Editing a minibinder against dihydroneopterin aldolase

The target is dihydroneopterin aldolase from Enterobacteriaceae.

Target sequence: MDILFIKKLTILSYIGIYEWEKKHLQKITIDIKIRINNTKKNKNNTKKFINYINIVNTIMLFMKNKHFYLIEDVAEKIATMLIKKFQLSWLQLKISKPSAIPQAKNVSYLITRKYTNINNIYNYNLSKIKK

Starting minibinder sequence: DPSADEIAKKIIDAVVKQSKIDPILGALLAKFLISNVIEELDEEGRKKEAKELGKILAKLARKNPNLSPDQAEDIAQSVAKALDRIDENN

Folding the sequences together gives this model.
């Protein structure tokens, strides 16, 4: 079982509740650990790098042209999106932004999520059906 | 190397898509992906494949009609910088 590390992915985004934060791009740093459960050739390094590229691009597209208020919400949405799209068994995600408080260098939020294969799939399918 | 070609095409495709939205963000994505993929290959002891990937990246960037000559040169410089770093790690 392999761990994919995506370290210090730096993204420019509008994030925060203050008016000045709506007007200025801020550097957000994302650190991600993902357990890869590959059912094909486990030693195929192409698949590992394609997964890395796809995950990074997915995050950047998700954050593009959006304004967020709370890093906690961004972390939850990114984690949910990645688990669903890539069918991940385990994900750890840390998001950091510059602090609006001068006494602190940055504010960070760390989440860990485990994929529960049957319950998560069942609940997801129900939410798609009820339309 | 088919695997290096597929990886390079995926990187260039992602960079082109981001560059259409914002060229600065596309350039940042290119630097991030190129540096990290080449470094990971080196850490796995696969420096020859990292060099092949870099060669293909520079070639694809120059041939891509959706990248300006300046954008292609920036990609080539990111490749050169990443390859220089893995040579210094010997």
């Amino acid at each position: 079982m392999d761990i994919l590390f995506i370290k210090k992915l730096t993204i420019l985004s509008y994030i925060g509740i203050y008016e000045w934060e709506k007007k200025h791009l801020q550097k957000i740093t994302i650190d991600i650990k993902i357990r890869i459960n590959n059912t094909k050739k486990n030693k195929n390094n192409t698949k590992k790098f394609i997964n890395y590229i796809n995950i990074v691009n997915t995050i950047m597209l998700f954050m593009k042209n959006k304004h967020f208020y709370l890093i906690e919400d961004v972390a939850e949405k990114i984690a949910t999106m990645l688990i669903k799209k890539f069918q991940l068994s385990w994900l750890q995600l840390k998001i950091s932004k510059p602090s609006a408080i001068p006494q602190a260098k940055n504010v960070s939020y760390l989440i860990t999520r485990k994929y529960t294969n049957i319950n998560n799939i069942y609940n997801y399918n129900l939410s798609k059906i009820k339309k | 190397d088919p695997s290096a070609d597929e990886i390079a095409k995926k990187i260039i495709d992602a960079v082109v898509k981001q560059s259409k939205i914002d060229p600065i963000l596309g350039a940042l994505l290119a630097k991030f992906l190129i540096s990290n993929v080449i470094e990971e290959l080196d850490e796995e002891g696969r420096k020859k494949e990292a060099k092949e990937l870099g060669k293909i990246l520079a070639k694809l960037a120059r041939k891509n009609p959706n990248l300006s000559p300046d954008q292609a040169e920036d990609i080539a410089q990111s490749v050169a910088k990443a390859l220089d770093r893995i040579d210094e790690n010997n």

All structures and binding outcomes here come from computer prediction, and none has been measured.

With D22->S in place, the target is predicted to be engaged about as well as by the current lead, which for now is the starting design. Binder D22, in the loop between helices 1 and 2, forms a salt bridge with target K64. The short, neutral serine has no lasting contact with the target, and the binder settles into a different pose, so the tie says little about the bridge itself. D22 stays.

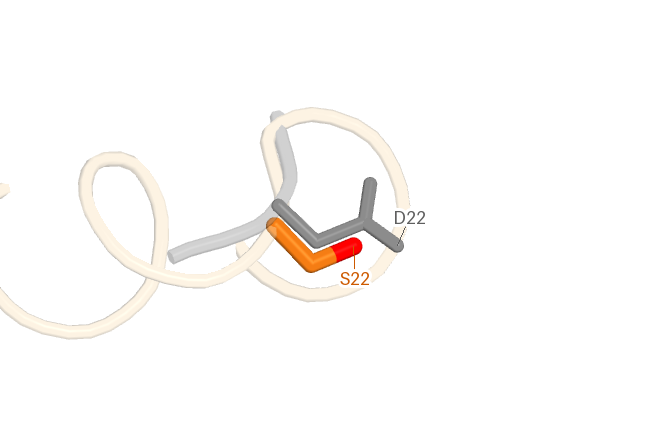
D22->S, with the old binder laid onto the new pose, the old side chain gray and the new one orange; target residues, blue in these close-ups, are too distant to appear. Throughout, dashed lines are the polar contacts of just the one model drawn; the text goes by what most predictions agree on, which may be fewer bonds.

Per the model, binding after L33->G moves sharply downward relative to the current lead. L33, on binder helix 2, rests against Y52, I53 and V56 of a target helix. With glycine there, the model cannot place the binder reliably. Glycine has no side chain to cover this hydrophobic patch and also tends to destabilize helices, and either effect could contribute. L33 is kept.

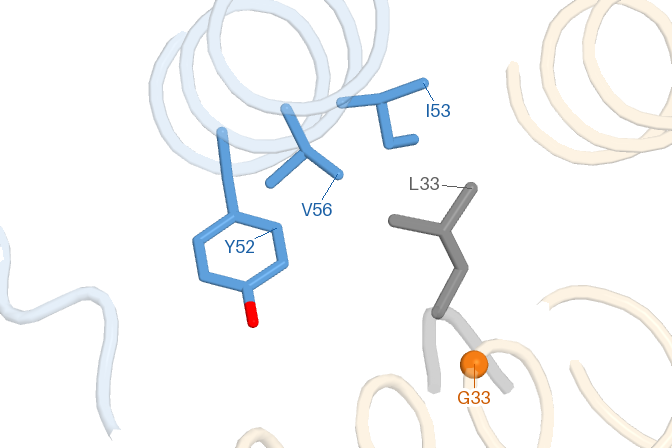
L33->G, laid onto the earlier design's pose, with target Y52, I53 and V56.

The L25->W mutant's predicted binding outperforms the current lead's. Near the start of binder helix 2, leucine touches target L12 and K64. Tryptophan gives up L12 but spreads across target I11, M60, M63 and K64, and its broad ring probably suits these largely nonpolar side chains. Binder Q18 also shifts, leaving target M60 to lie against L61 and hydrogen bond with N57. This mutant becomes the current lead.

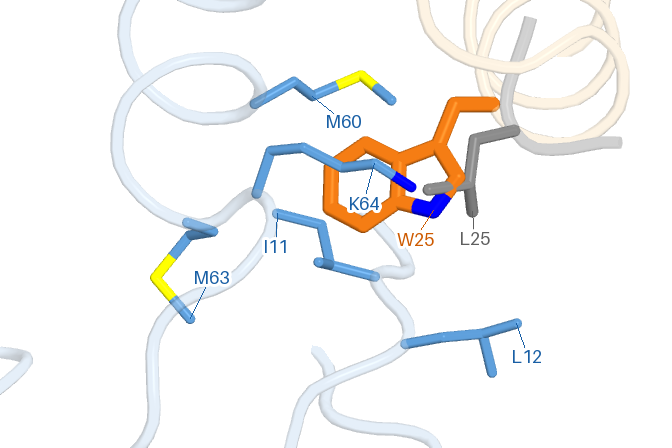
L25->W with target I11, L12, M60, M63 and K64.

The computed outcome for D22->S, now made alongside W25 and compared with the current lead, is a loss. Here binder D22 both leans on target K64 and pairs with its charge. Serine again holds no stable contact, and the pose again changes. The same edit was neutral earlier, so the value of the aspartate appears to depend on the rest of the binder. D22 is retained.

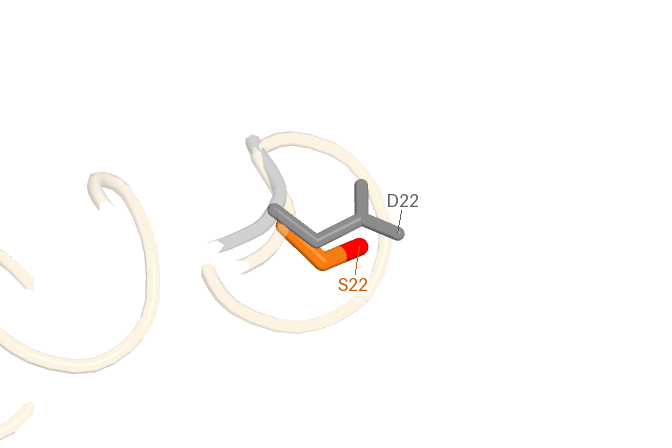
D22->S, with the old binder laid onto the new pose and no target residue near enough to draw.

With L41->M in place, the modelled binder engages the target about as well as the current lead does. L41, late in binder helix 2, sits against target F49, and methionine does likewise. One hydrophobic side chain replaces another of similar size on the same aromatic ring, which may be why little changes. The edit is not carried forward.

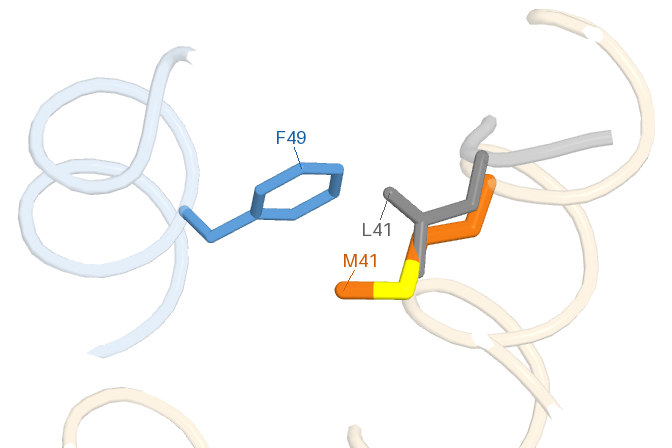
L41->M with target F49.

Predicted binding after K10->R moves neither up nor down relative to the current lead. On binder helix 1, K10 lays its hydrocarbon stem over target I50 and I53 and hydrogen bonds to N54. Arginine, also long with a positively charged tip, does both jobs. Binder S3 loses touch with target T46, at no evident cost. The lysine stays.

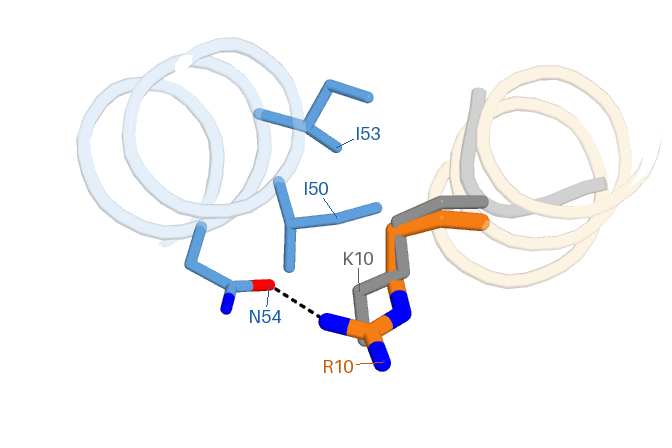
K10->R with target I50, I53 and N54.

In the prediction, the L33->D mutant underperforms the current lead by a wide margin. Where the binder's leucine covers target Y52, I53 and V56, aspartate leaves the complex without a dependable pose. Burying a carboxylate on a nonpolar patch would strip it of water with little in return. Taken with the glycine result, this suggests that the position needs a substantial hydrophobic side chain, and L33 remains.

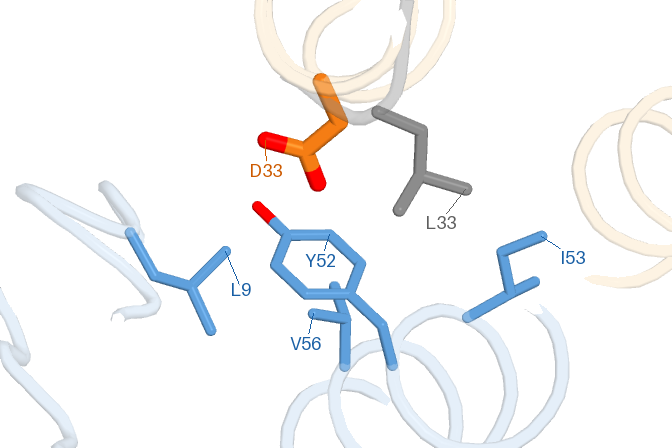
L33->D, laid onto the earlier design's pose, with target L9, Y52, I53 and V56.

The predicted outcome for W25->Q, with the current lead as the point of comparison, is a gain. Glutamine at binder position 25 gives up the ring's contacts with target I11, M63 and K64 but keeps M60. It also touches target L12 and hydrogen bonds to its backbone, and binder L28 comes against L12 too, while binder Q18 loses its hold on target N57 and L61. Strand backbones can offer good partners for an amide, so this new anchor may more than repay the lost surface. The mutant becomes the current lead.

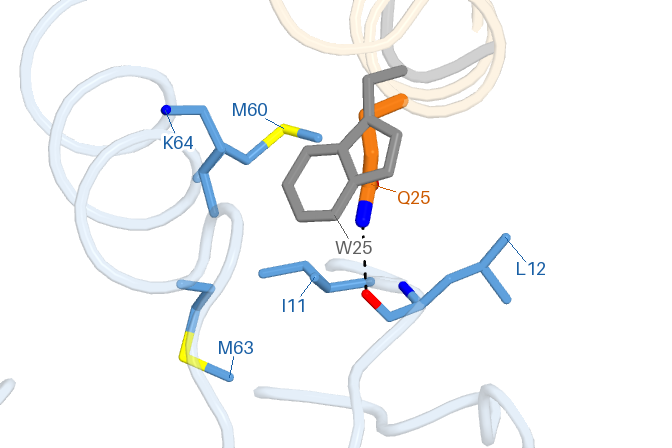
W25->Q with target I11, L12, M60, M63 and K64.

With Q18->M/V37->I in place, the target is predicted to be engaged better than by the current lead. On binder helix 1, Q18 touches target M60, and methionine extends that contact to L61. On helix 2, V37 meets target F49, while the larger isoleucine also reaches Y52 and I53. Both edits add nonpolar surface opposite nonpolar residues, a plausible source of the gain, though neither can be credited separately. Both enter the current lead.

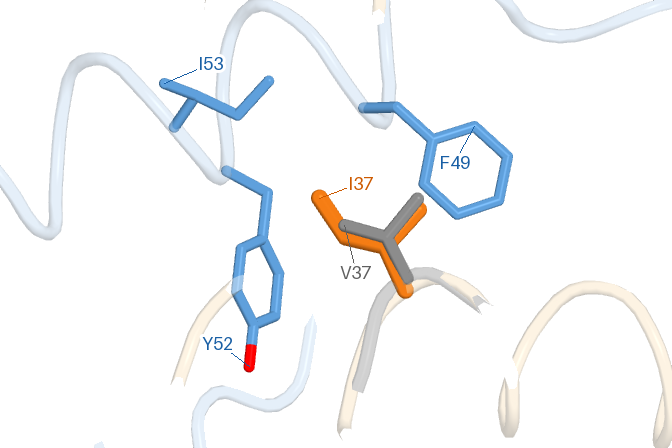
V37->I with target F49, Y52 and I53.

Per the model, R46->H leaves binding about level with the current lead. Binder R46, in the loop after helix 2, now lies against target N44 and hydrogen bonds to its backbone. The shorter histidine only grazes target K43. Since the hydrogen bond goes without a clear penalty, this peripheral contact probably contributes little. The edit is set aside.

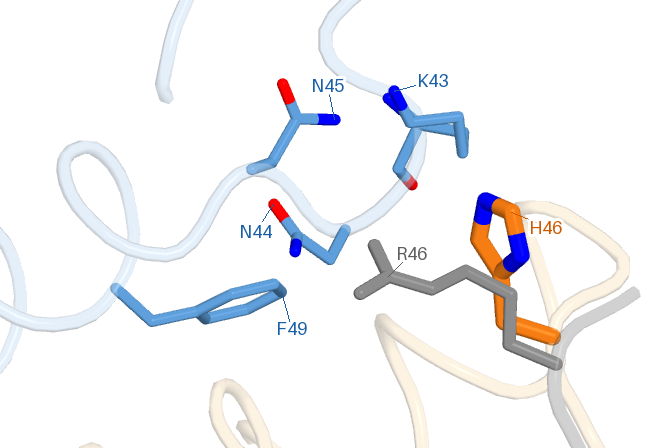
R46->H with target K43, N44, N45 and F49.

The I37->L mutant's modelled binding parallels that of the current lead. Leucine at binder position 37 keeps target Y52 and I53 but lets go of F49, and neighboring binder N36 gains a hydrogen bond to Y52. The two isomers are equally large and similarly hydrophobic, which seems to matter more here than where they branch. I37 stays.

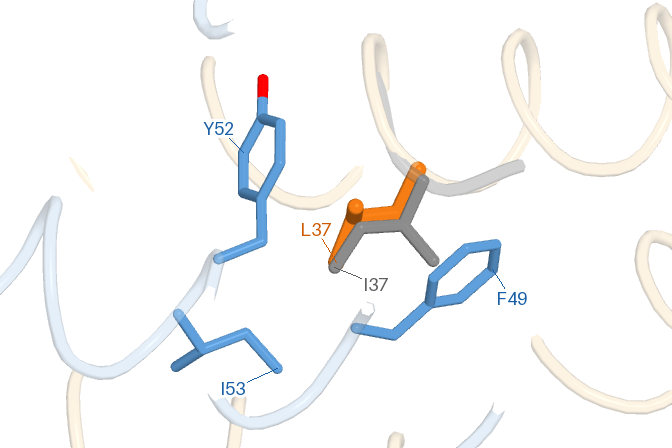
I37->L with target F49, Y52 and I53.

Measured against the current lead in the model, the outcome for L29->I/E44->R is a loss. On binder helix 2, L29 touches target M60, and isoleucine adds V56 and N57. At the end of that helix, E44 forms a salt bridge with target K48, whereas arginine puts a positive charge beside the lysine. Binder E40 loses its own bridge to K48 as well. Repulsion is a likely explanation, but the paired edits leave the isoleucine's effect unknown. Neither is kept.

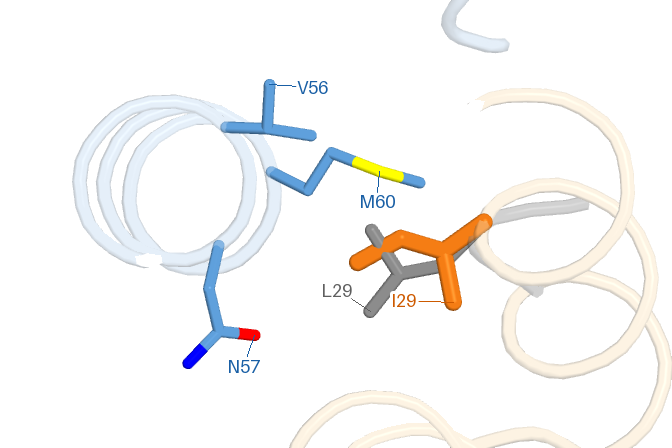
L29->I with target V56, N57 and M60.

With L41->E/E44->I in place, the target is expected to be engaged less well than by the current lead. Glutamate at binder position 41 still touches target F49, but brings a charge to a ring that leucine had covered. Isoleucine at 44 cannot pair with target K48 and just brushes N45. Across the interface, binder D22 also loses its packing and salt bridge with target K64. Any of these changes could contribute, and both edits are dropped.

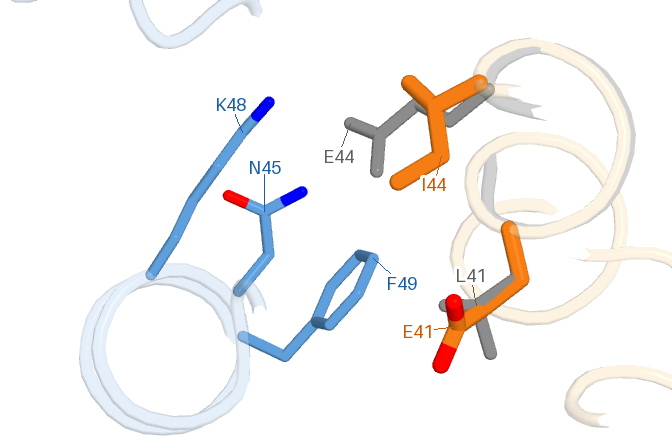
L41->E/E44->I with target N45, K48 and F49.

Predicted binding after E49->K moves steeply downward relative to the current lead. Binder E49, on helix 3, makes only glancing contact with target N44, and lysine has no consistent partner on the target. Binder S3 also leaves target T46. These small changes do not explain so large a drop. The charge reversal might disturb the binder's own fold or be unwelcome near a lysine-rich stretch of the target, but both ideas are conjecture. E49 stays.

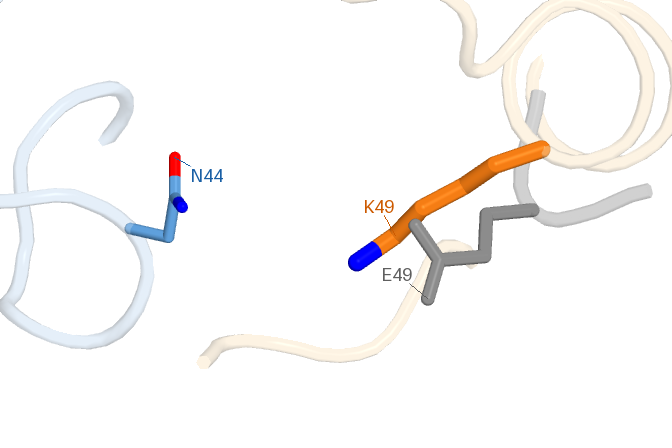
E49->K with target N44.

The I21->T mutant's computed binding roughly matches the current lead's. At the end of binder helix 1, isoleucine lies along target K64, while threonine hydrogen bonds to it. Next door, binder D22 loses its salt bridge to the same lysine. K64 has both a nonpolar stem and a charged tip, so one way of holding it may simply be traded for another. I21 is retained.

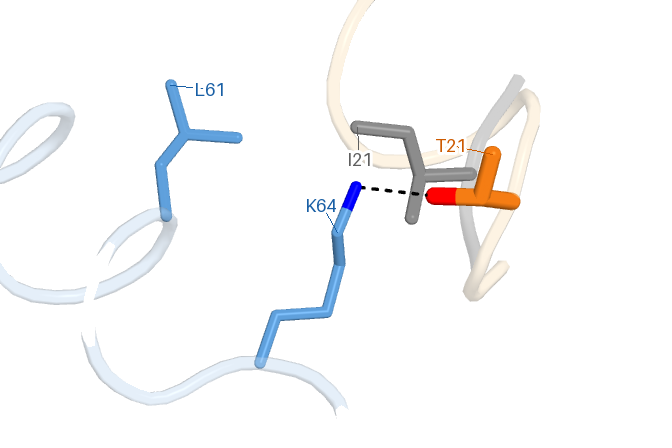
I21->T with target L61 and K64.

The predicted outcome for L29->D, compared with the current lead, is a heavy loss. Binder L29 lies against target M60. With aspartate, the binder adopts another pose, in which this residue meets I129 near the end of the target chain. A short, charged side chain is probably too poor a partner for the methionine to sustain the original arrangement. The leucine is kept.

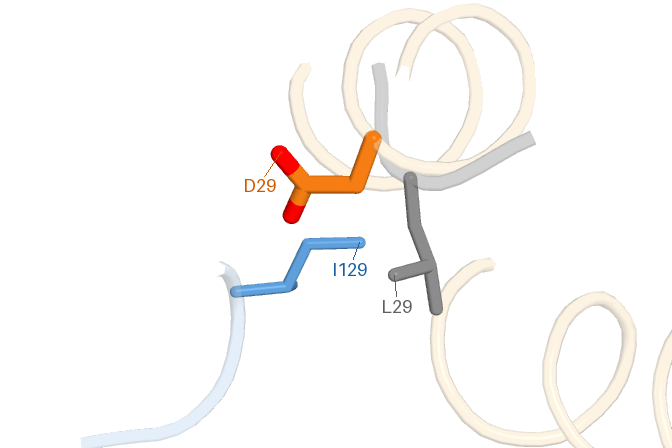
L29->D, with the old binder laid onto the new pose, beside target I129.

With I37->K in place, the model has the target engaged far less well than by the current lead. Binder I37 fits among target F49, Y52 and I53, but lysine makes only marginal contact with F49. Binder helix 1 is affected too: K10 loses target I53 and its hydrogen bond to N54, and S3 leaves T46, while P2 picks up target N45 and T46 and binder I11 meets F49. A site that accepts valine, isoleucine and leucine seems unable to accommodate a charge. I37 remains.

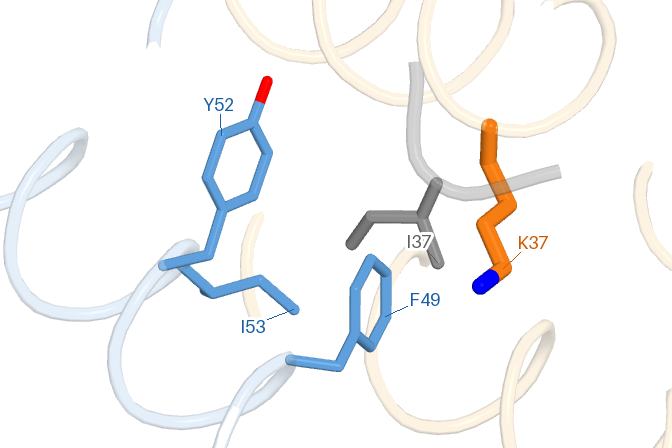
I37->K with target F49, Y52 and I53.

Per the model, K10->R, now tried alongside M18, Q25 and I37, moves binding neither above nor below the current lead. Arginine once more reproduces the binder lysine's packing on target I50 and I53 and its hydrogen bond to N54. A tie in both backgrounds suggests that the two residues are interchangeable here. K10 stays.

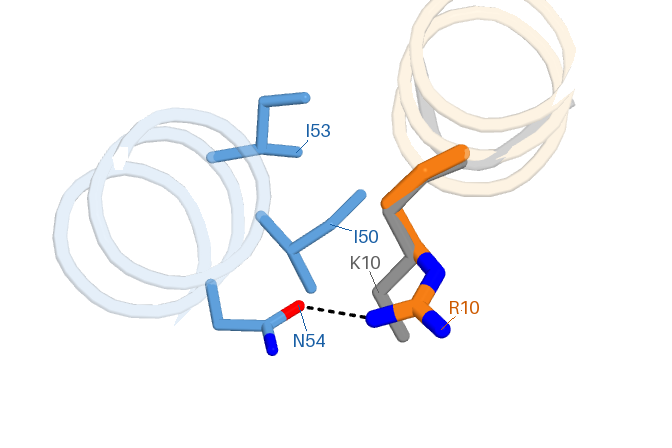
K10->R with target I50, I53 and N54.

The Q25->W mutant is predicted to outperform the current lead. Binder Q25 touches target M60 and hydrogen bonds to the backbone of L12. Tryptophan gives up that bond and again covers target I11, M60, M63 and K64. Glutamine won this comparison earlier, but the binder has since acquired M18 and I37. Possibly M18, which also lies on target M60, is a better neighbor for the ring than Q18 was, although the contacts do not settle why the order reverses. The edit is kept.

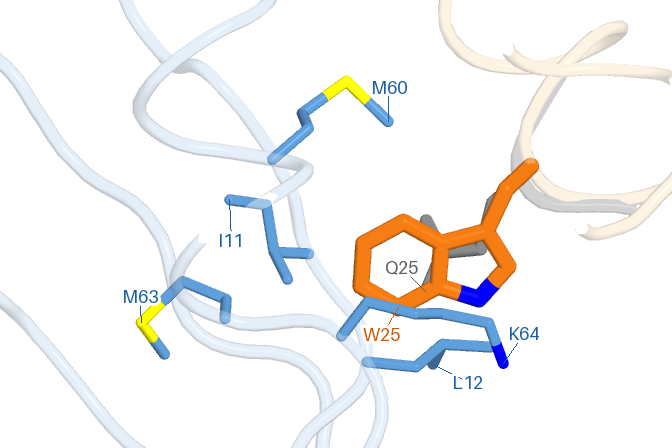
Q25->W with target I11, L12, M60, M63 and K64.

This mutant is the best design overall. It differs from the start by Q18->M/L25->W/V37->I, its modelled interface is a confident one, and its predicted binding is far better than the starting design's.

Final minibinder sequence: DPSADEIAKKIIDAVVKMSKIDPIWGALLAKFLISNIIEELDEEGRKKEAKELGKILAKLARKNPNLSPDQAEDIAQSVAKALDRIDENN

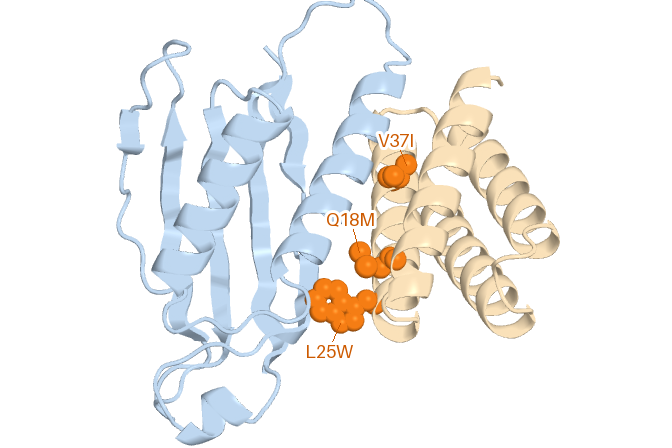
The whole final complex, with the target pale blue, the binder pale orange and the side chains that differ from the start as orange spheres.

The predictions favor a binder that covers the hydrophobic face of the target helix running from F49 to M63. Binder helix 2 supplies the center of that cover, with leucine at 33 on target Y52, I53 and V56, isoleucine or leucine at 37 beside it, and leucine at 29 on M60. Leucine or methionine serves at 41, against target F49. Binder F32, I7 and I11 also pack into the modelled interface, though none was varied. Around target M60, the favored combination is methionine at 18 with tryptophan at 25. Glutamine at 25 came out ahead in an earlier background, so that position is best judged together with the rest of the design.

At the rim, the predictions favor lysine or arginine at binder position 10, reaching over target I50 and I53 to N54, and keeping the acidic residues: E40 and E44 facing target K48, and D22 facing K64, although the support for each is indirect or mixed. Positions 21 and 46 tolerate the polar replacements tried. The clearest things to avoid are aspartate at 29 or 33, lysine at 37, glycine at 33 and lysine at 49. A positive charge next to target K48 is probably best avoided too.